# Changing a minibinder for an eL8/eL30/eS12/Gadd45 domain

The surface this binder covers combines loops bearing proline, tyrosine and serine with neighbouring helices that carry arginine and lysine. It belongs to the target, a ribosomal protein eL8/eL30/eS12/Gadd45 domain-containing protein. All structures and binding outcomes here are computed predictions, not laboratory measurements.

Target sequence: MSLVEKIKEAMKKNRIVYGYREVIKFIRNNKVEIVILANNAPEKVKKMILNSNVPVEIFNGGSKEIGTICGKPYPISVIAVKAEG

Starting binder, 69 residues in four helices: DEEDEKEYKEAIKLLKKVFEKNKEFGASYEKSKKFLRKLDAGDALELIESIYAGDKSLLKAFVKEVEEN

Modelled complex:
């Protein structure tokens, strides 16, 4: 399953956390399947997420593309897919 | 943090200029300011820079999102 297909499936199940601030808050006490970073995410943001001991993937596209995939008219640099269960 | 606040202030400065040039959306200005602060600061700034650069369809889509939420 491609990364885009994972995002779209998670959207349908309301399993997406949007935004760096919300993702950081969520992963402190909750499990994620994966955190997805835009390729233009700030280095500070990338470093914080990579140090959080969660699965991470850098999307082959920028924050505008992630926003579009998520059906939003604004860029989104970081999203997380919540773990099922 | 201080860097995020700087980015929010820059985004709002540009937002004000956008609404000054597009007075037909003036009633949405205060809601739009509040909406930007719900986004990550860098994402908010990236959005408004694109609108300020002249993306009119993005402006319309943004205002629609603001008014629906």
């Amino acid at each position: 399953m491609s990364l885009v297909e994972k995002i779209k499936e998670a959207m349908k199940k309301n399993r997406i956390v949007y935004g760096y601030r919300e993702v950081i808050k969520f992963i402190r006490n909750n499990k994620v399947e994966i955190v997805i970073l835009a390729n233009n995410a700030p280095e500070k943001v990338k470093k914080m997420i990579l140090n959080s001991n969660v699965p991470v993937e850098i999307f082959n596209g920028g924050s505008k593309e992630i926003g579009t995939i998520c059906g939003k008219p604004y860029p989104i640099s970081v999203i997380a897919v919540k773990a099922e269960g | 943090d201080e860097e995020d606040e700087k980015e929010y202030k820059e985004a709002i400065k540009l937002l004000k200029k956008v609404f000054e040039k597009n007075k037909e959306f003036g009633a949405s200005y205060e809601k739009s300011k509040k909406f930007l602060r719900k986004l990550d600061a860098g994402d908010a700034l990236e959005l408004i820079e694109s609108i300020y650069a002249g993306d009119k369809s993005l402006l319309k889509a943004f205002v629609k999102e603001v008014e629906e939420n």

Each mutant is made from the incumbent, the best design so far, and compared with it. Changes are always in the binder.

## Leu39Ile

Binder Leu39, in the loop between helices 2 and 3, rests against target Tyr74 and makes a backbone hydrogen bond to target Arg21. Does Leu39Ile make the modelled binder stickier to the target?

Prediction: Yes, stickier, and this mutant becomes the incumbent. Ile39 still meets target Tyr74, but the hydrogen bond is gone. The contacts do not explain the gain, though a side chain that branches nearer the backbone may steady the loop.

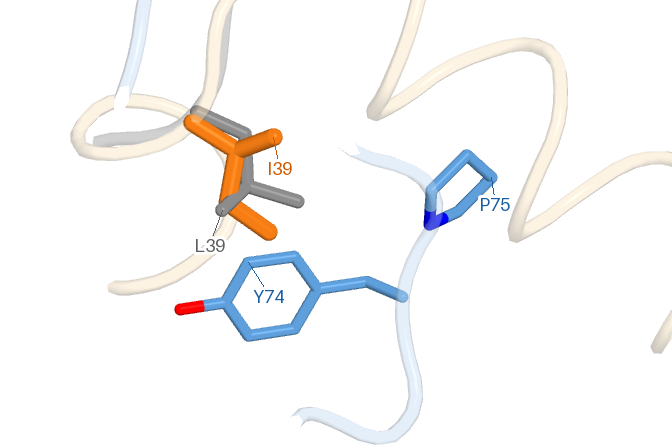
Leu39Ile beside target Tyr74 and Pro75, with the old side chain gray, the new one orange and target residues blue. Only one of the repeated predictions is pictured each time, with dashes for its possible hydrogen bonds; only those that persist from model to model count as bonds in the text.

## Asp40Ile

In the same loop, binder Asp40 lies against target Gly19 and Tyr20 and hydrogen-bonds to the target backbone at Tyr20 and Arg21. How would Asp40Ile alter the computed interaction?

Prediction: It would weaken it greatly, so Asp40 stays. The mutant cannot be placed on the target with any certainty. A carboxylate suits exposed backbone NH groups, whereas isoleucine's side chain cannot hydrogen-bond, so the change probably removes an anchor.

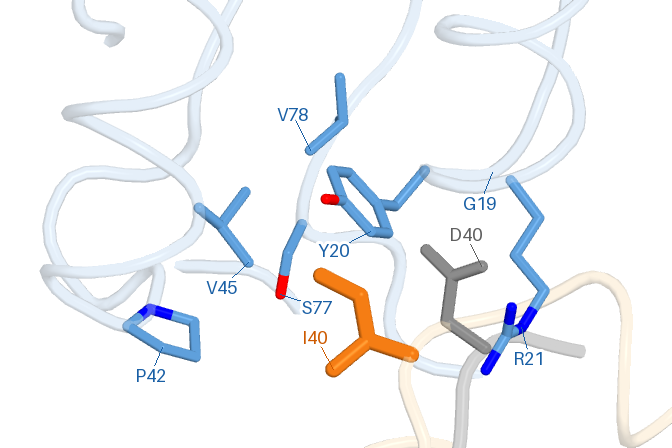
Asp40Ile among target residues including Gly19, Tyr20 and Arg21.

## Ser32Val

Binder Ser32, in helix 2, has no lasting contact with the target. Does Ser32Val compromise predicted recognition?

Prediction: No, recognition improves, and the change is carried forward. Val32 does not engage the target either, but binder Phe62 now settles against target Tyr74. The more hydrophobic valine may act indirectly, by adjusting how the binder's helices fit together.

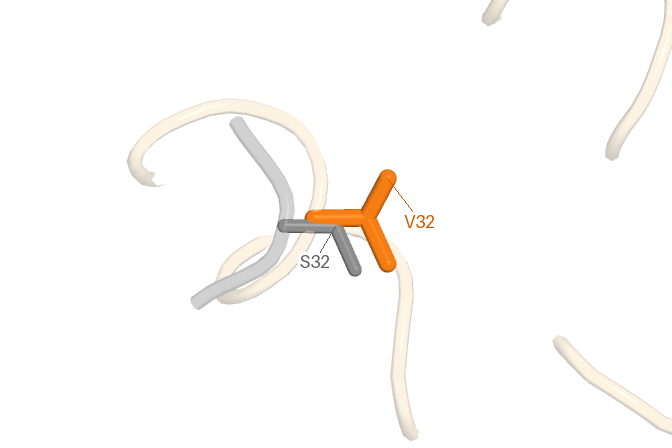
Ser32Val, with no target residue near enough to show.

## Leu58Ile

Binder Leu58, in helix 4, only grazes target Pro73. Is computed binding gained or reduced with Leu58Ile?

Prediction: Sharply reduced, and the incumbent stands. Ile58 leans on target Lys64 and the binder shifts. Despite new salt bridges near the binder's N-terminus, its Asp40 loses hold of target Tyr20, its Asp43 leaves target Pro75, and its Asp4 approaches the like-charged target Glu22. Moving the side chain's branch point seems to unseat the central contacts.

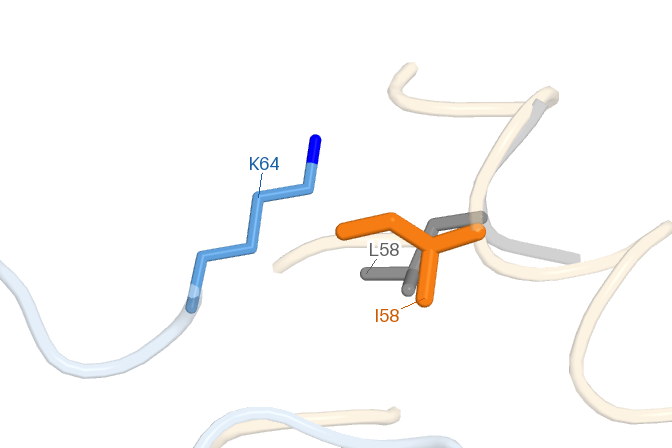
Leu58Ile near target Lys64, with the old binder overlaid on the new pose.

## Ser57Ala

Binder Ser57, also in helix 4, makes no consistent target contact. True or false: with Ser57Ala, the binder is expected to bind less well than the incumbent.

Prediction: False; it binds about as well, and the change is not kept. Ala57 finds no partner on the target either, which suggests that the hydroxyl contributes little.

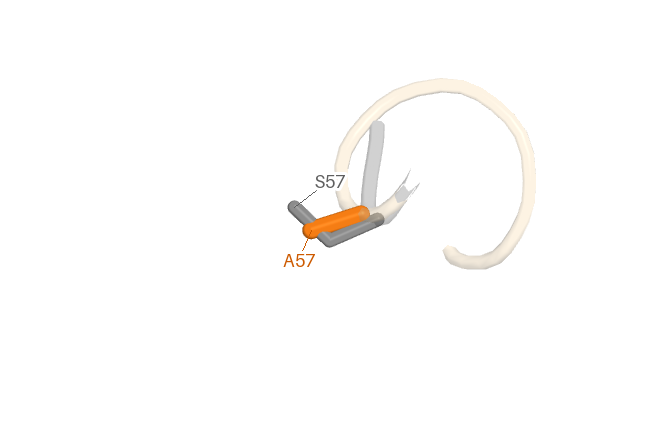
Ser57Ala, with no target residue close enough to draw.

## Phe35Met

Binder Phe35, in helix 2, sets its ring against target Tyr74. Does Phe35Met make the modelled binder stickier?

Prediction: No, far less sticky, so Phe35 remains. Met35 still touches target Tyr74, so the contacts alone do not account for the loss. A flexible chain may be a poor substitute for a rigid ring in supporting this part of the binder.

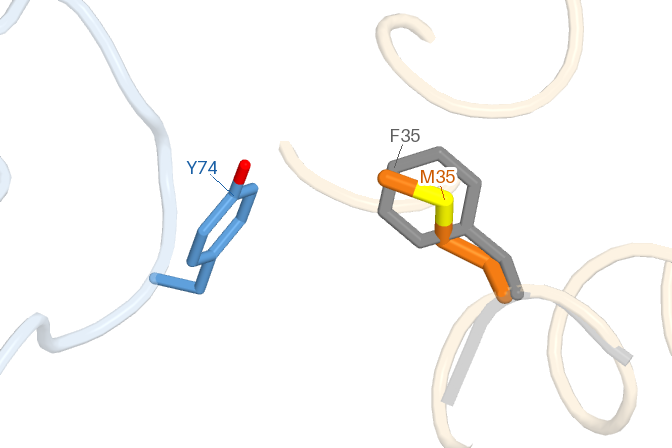
Phe35Met beside target Tyr74.

## Phe35Leu, Ile39Met and Glu46His

Binder Phe35 and Ile39 both meet target Tyr74. Binder Glu46, in helix 3, hydrogen-bonds to target Ser63 and lies along target Lys64 and Pro75. How would Phe35Leu, Ile39Met and Glu46His together alter the computed interaction?

Prediction: They would weaken it greatly, and none is kept. Leu35 and Met39 still reach target Tyr74, but His46 trades the glutamate's partners for target Pro42. The binder moves, separating its Asp40 from target Tyr20 and its Asp43 from target Pro75. That displacement may explain the loss, but no single change can be blamed.

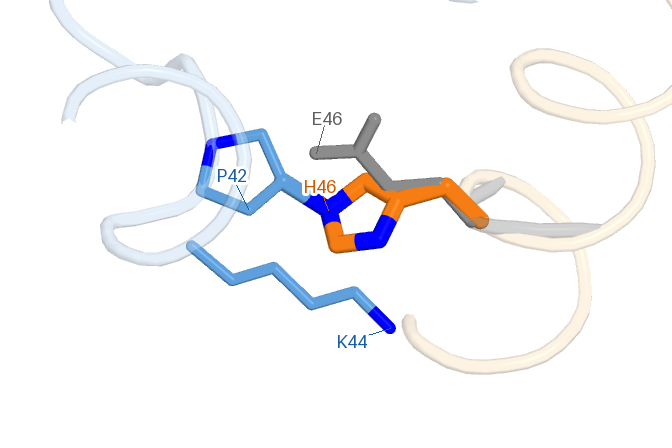
Glu46His near target Pro42 and Lys44, with the old binder overlaid on the new pose.

## Asp4Phe

In the incumbent, Asp4 of helix 1 hydrogen-bonds to target Tyr20. Does Asp4Phe compromise predicted recognition?

Prediction: Yes, severely, and the change is dropped. Phe4 lies against target Arg21. New polar contacts form elsewhere, but packing is lost between binder Asp43, Glu46 and Phe62 and target Ser77, Lys64 and Tyr74, respectively. A small acid probably suits this positively charged region better than a bulky ring.

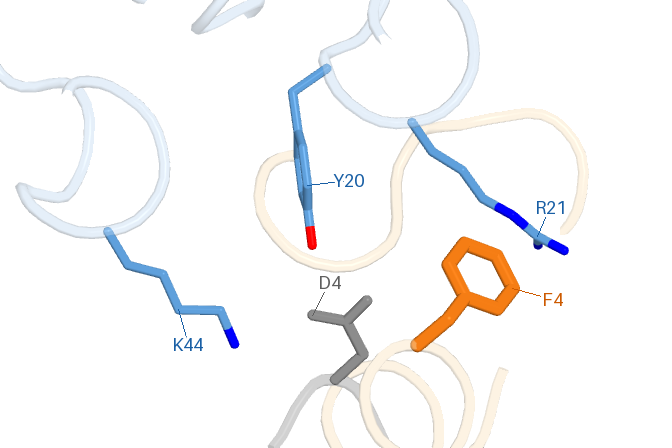
Asp4Phe with target Tyr20, Arg21 and Lys44.

## Gly42Ile, Glu49Leu and Glu65His

Binder Gly42 and Glu49, in helix 3, have no regular target partners. Binder Glu65, in helix 4, forms a salt bridge with target Lys72 and touches target Pro73. Is computed binding gained or reduced with Gly42Ile, Glu49Leu and Glu65His?

Prediction: Gained, and all three enter the incumbent. Ile42 nestles among target Tyr20, Pro42, Val45 and Ser77. Leu49 remains unengaged, and His65 keeps target Pro73 without the salt bridge.

Elsewhere, binder Asp4 gains packing with target Arg21, binder Glu46 leaves target Lys64 and hydrogen-bonds to target Asn40, and binder Phe35 eases off target Tyr74. Covering a largely hydrophobic patch with isoleucine is a plausible source of the gain, but the changes are not tested separately.

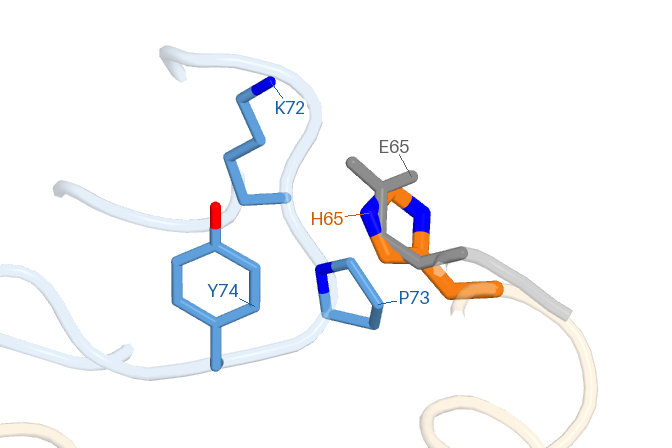
Glu65His beside target Lys72, Pro73 and Tyr74.

## Lys23Pro

Binder Lys23, in helix 2, has no persistent target contact. True or false: with Lys23Pro, the binder is expected to bind less well than the incumbent.

Prediction: False; it binds about equally well, and the incumbent stays. Pro23 adds no contact. Proline often disrupts helices, but may be tolerated here because it falls near the start of one.

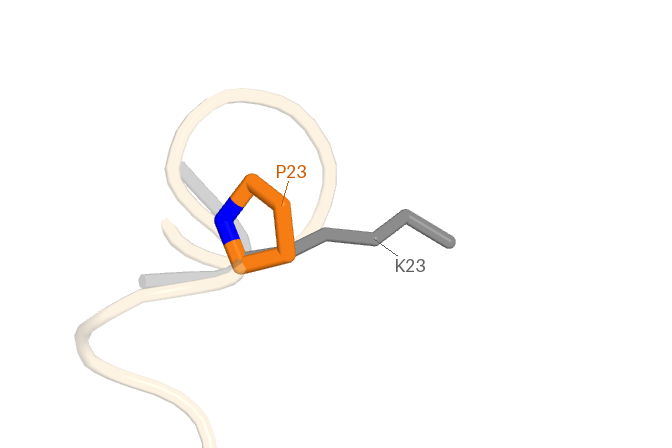
Lys23Pro, with no target residue near enough to appear.

## Glu3Gln, Glu46Pro and Leu58Phe

Binder Glu3, in helix 1, forms a salt bridge with target Lys44. Binder Glu46 hydrogen-bonds to target Asn40 and Ser63 and rests on target Pro75, while binder Leu58 brushes target Lys64 and Pro73. Do Glu3Gln, Glu46Pro and Leu58Phe make the modelled binder stickier?

Prediction: No, much less sticky, and all are discarded. Gln3 and Pro46 hold nothing on the target, and Phe58 only skims target Pro73. Binder Phe35 regains target Tyr74, but binder Asp4 loses its salt bridge and packing with target Arg21. Lost polar contacts and a proline inside helix 3 could both contribute, though their shares are unknown.

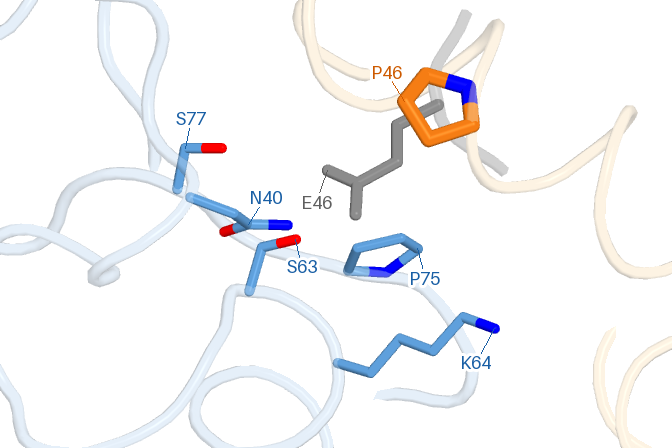
Glu46Pro with target Asn40, Ser63, Lys64, Pro75 and Ser77.

## Gly26Ala

Binder Gly26, in helix 2, has no regular partner on the target. How would Gly26Ala alter the computed interaction?

Prediction: It likely wouldn't change it, and Gly26 is retained. Ala26 is similarly uninvolved. Alanine generally favors a helix more than glycine does, but no clear benefit shows here.

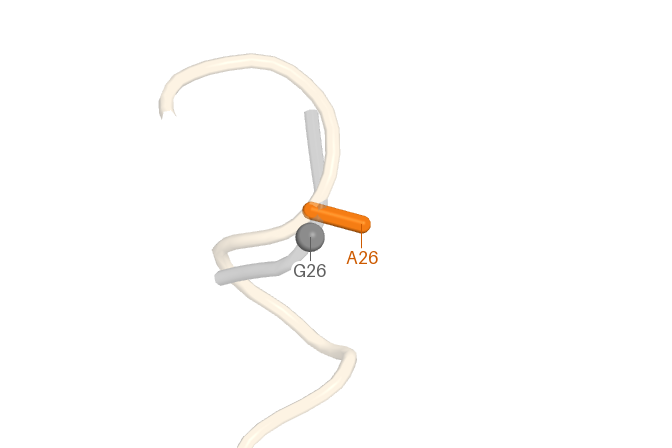
Gly26Ala, with no target residue within drawing range.

## Leu47Tyr

Binder Leu47, in helix 3, sits against target Tyr74 and Pro75. Does Leu47Tyr compromise predicted recognition?

Prediction: Yes, badly, so Leu47 stays. Tyr47 keeps both partners, touches target Pro73 and hydrogen-bonds to its backbone, and binder Phe35 returns to target Tyr74. However, binder Ser50 loses its hydrogen bond to target Lys64. The larger ring may crowd a site that leucine already fits, outweighing the added contacts.

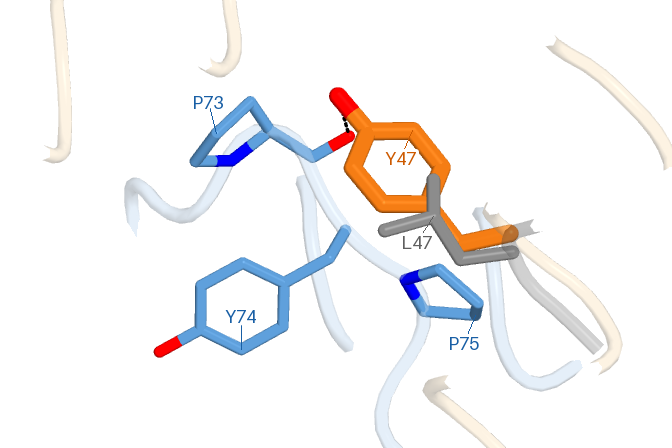
Leu47Tyr against target Pro73, Tyr74 and Pro75.

## Phe25Tyr

Binder Phe25, in helix 2, makes no lasting contact with the target. Is computed binding gained or reduced with Phe25Tyr?

Prediction: Neither; it is essentially unchanged, and the incumbent stands. Tyr25 gains no target partner and presumably preserves whatever the ring does within the binder.

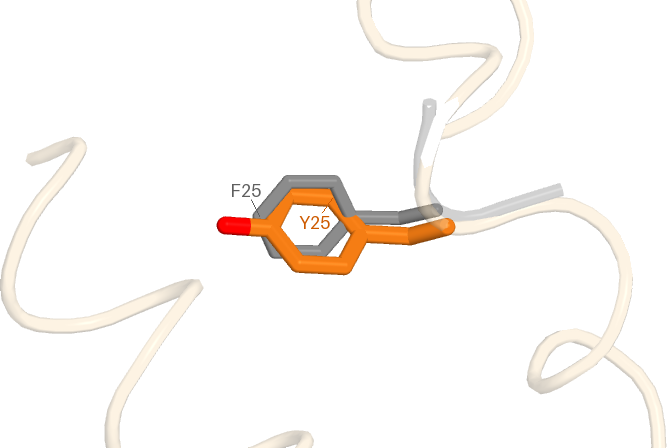
Phe25Tyr, with no target residue close enough to show.

## Ala27Gly

Binder Ala27, in helix 2, lacks any consistent target contact. True or false: with Ala27Gly, the binder is expected to bind less well than the incumbent.

Prediction: False; it binds roughly as well, and the change is not adopted. Gly27 also has no target partner, and the helix seems to tolerate losing a methyl group here.

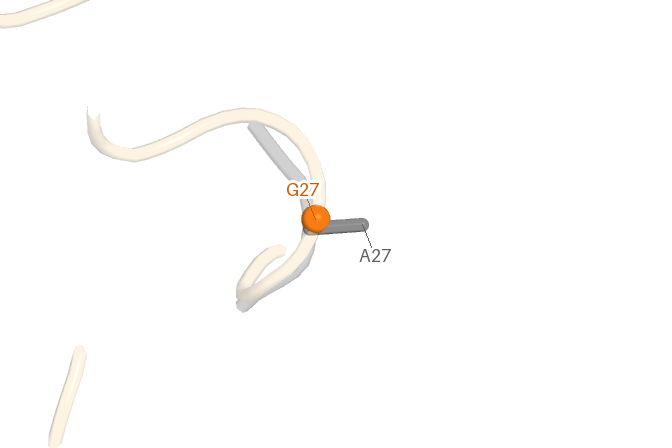
Ala27Gly, with the target too distant to draw.

## Ile48Val

Binder Ile48 follows Leu47 in helix 3 but does not itself engage the target. Does Ile48Val make the modelled binder stickier?

Prediction: No, about equally sticky, so Ile48 remains. Val48 forms no stable target contact. As another branched hydrophobic residue, it probably fills much the same role.

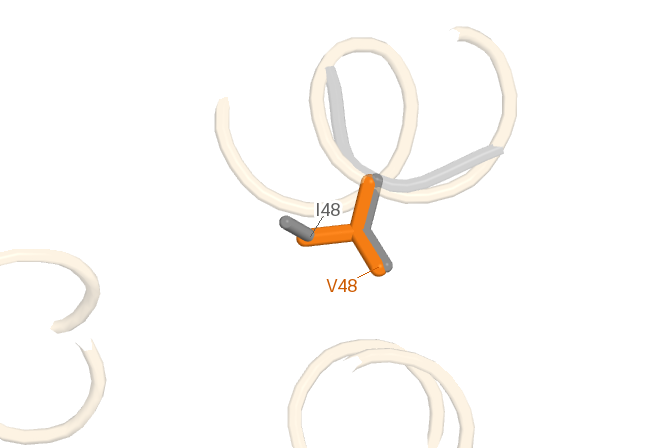
Ile48Val, with no target residue near enough to include.

## Phe35Leu

In the incumbent, Phe35 of helix 2 makes only glancing contact with target Tyr74. How would Phe35Leu alone alter the computed interaction?

Prediction: It would weaken it greatly, and Phe35 is kept. Leu35 has no sustained target contact, but losing so light a touch hardly explains the drop. Since methionine also fares poorly here, the aromatic ring may be supporting the binder's own structure next to the interface.

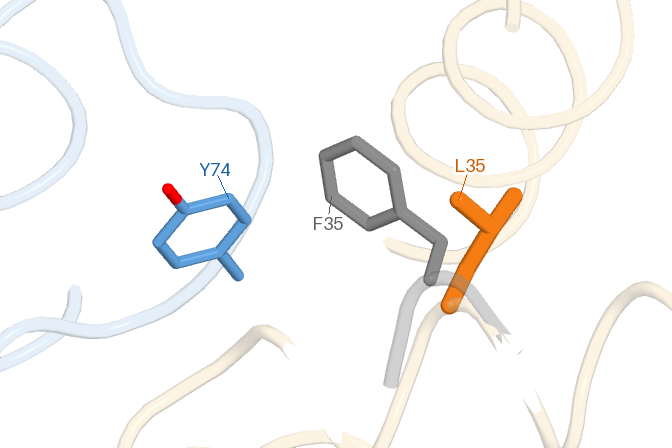
Phe35Leu near target Tyr74.

## The resulting design

The best design carries Ser32Val, Leu39Ile, Gly42Ile, Glu49Leu and Glu65His. It is predicted to bind far better than the starting binder, and its interface is modelled with confidence.

Final sequence: DEEDEKEYKEAIKLLKKVFEKNKEFGASYEKVKKFLRKIDAIDALELILSIYAGDKSLLKAFVKHVEEN

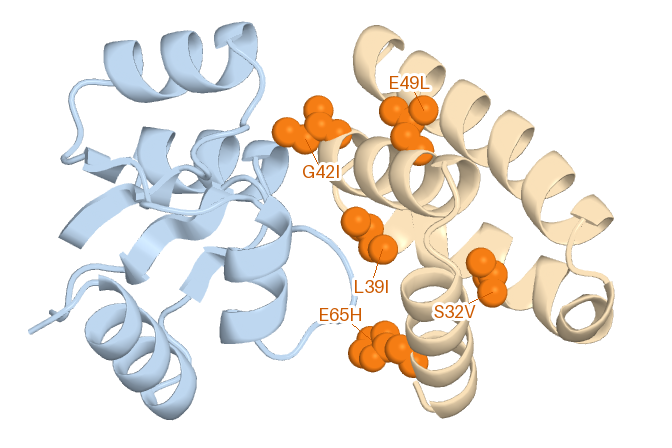
The whole final complex, with the target pale blue, the binder pale orange and side chains that differ from the start as orange spheres.

## What does this target want from a binder?

The predictions favor acidic side chains that accept hydrogen bonds at the centre of the interface. Binder Asp40 holds the target backbone at Tyr20 and Arg21, binder Asp43 engages target Ser77, and binder Glu46 reaches target Asn40 and Ser63. Around them, binder Glu3, Asp4 and Ser50 pair with target Lys44, Arg21 and Lys64, respectively. Of these binder positions, only Asp4 and Asp40 are tested alone.

They also favor medium-sized hydrophobic side chains, with binder Ile39 and Leu47 against target Tyr74, joined on that target loop by binder Phe62 and His65. Binder Ile42 covers the patch around target Tyr20 and Val45, although both it and His65 arrive within a group of changes. Behind the interface, the favored binder has valine at position 32, phenylalanine at 35 and leucine at 58.

The predictions argue against replacing binder Asp4 or Asp40 with hydrophobic residues, enlarging Leu47 to tyrosine, swapping Leu58 for isoleucine or removing the ring of Phe35. Both mutants that replace binder Glu46 also fare poorly, though each carries other changes. Most single changes at positions without target contacts make little difference to predicted binding, but a residue that only grazes the target can still matter greatly.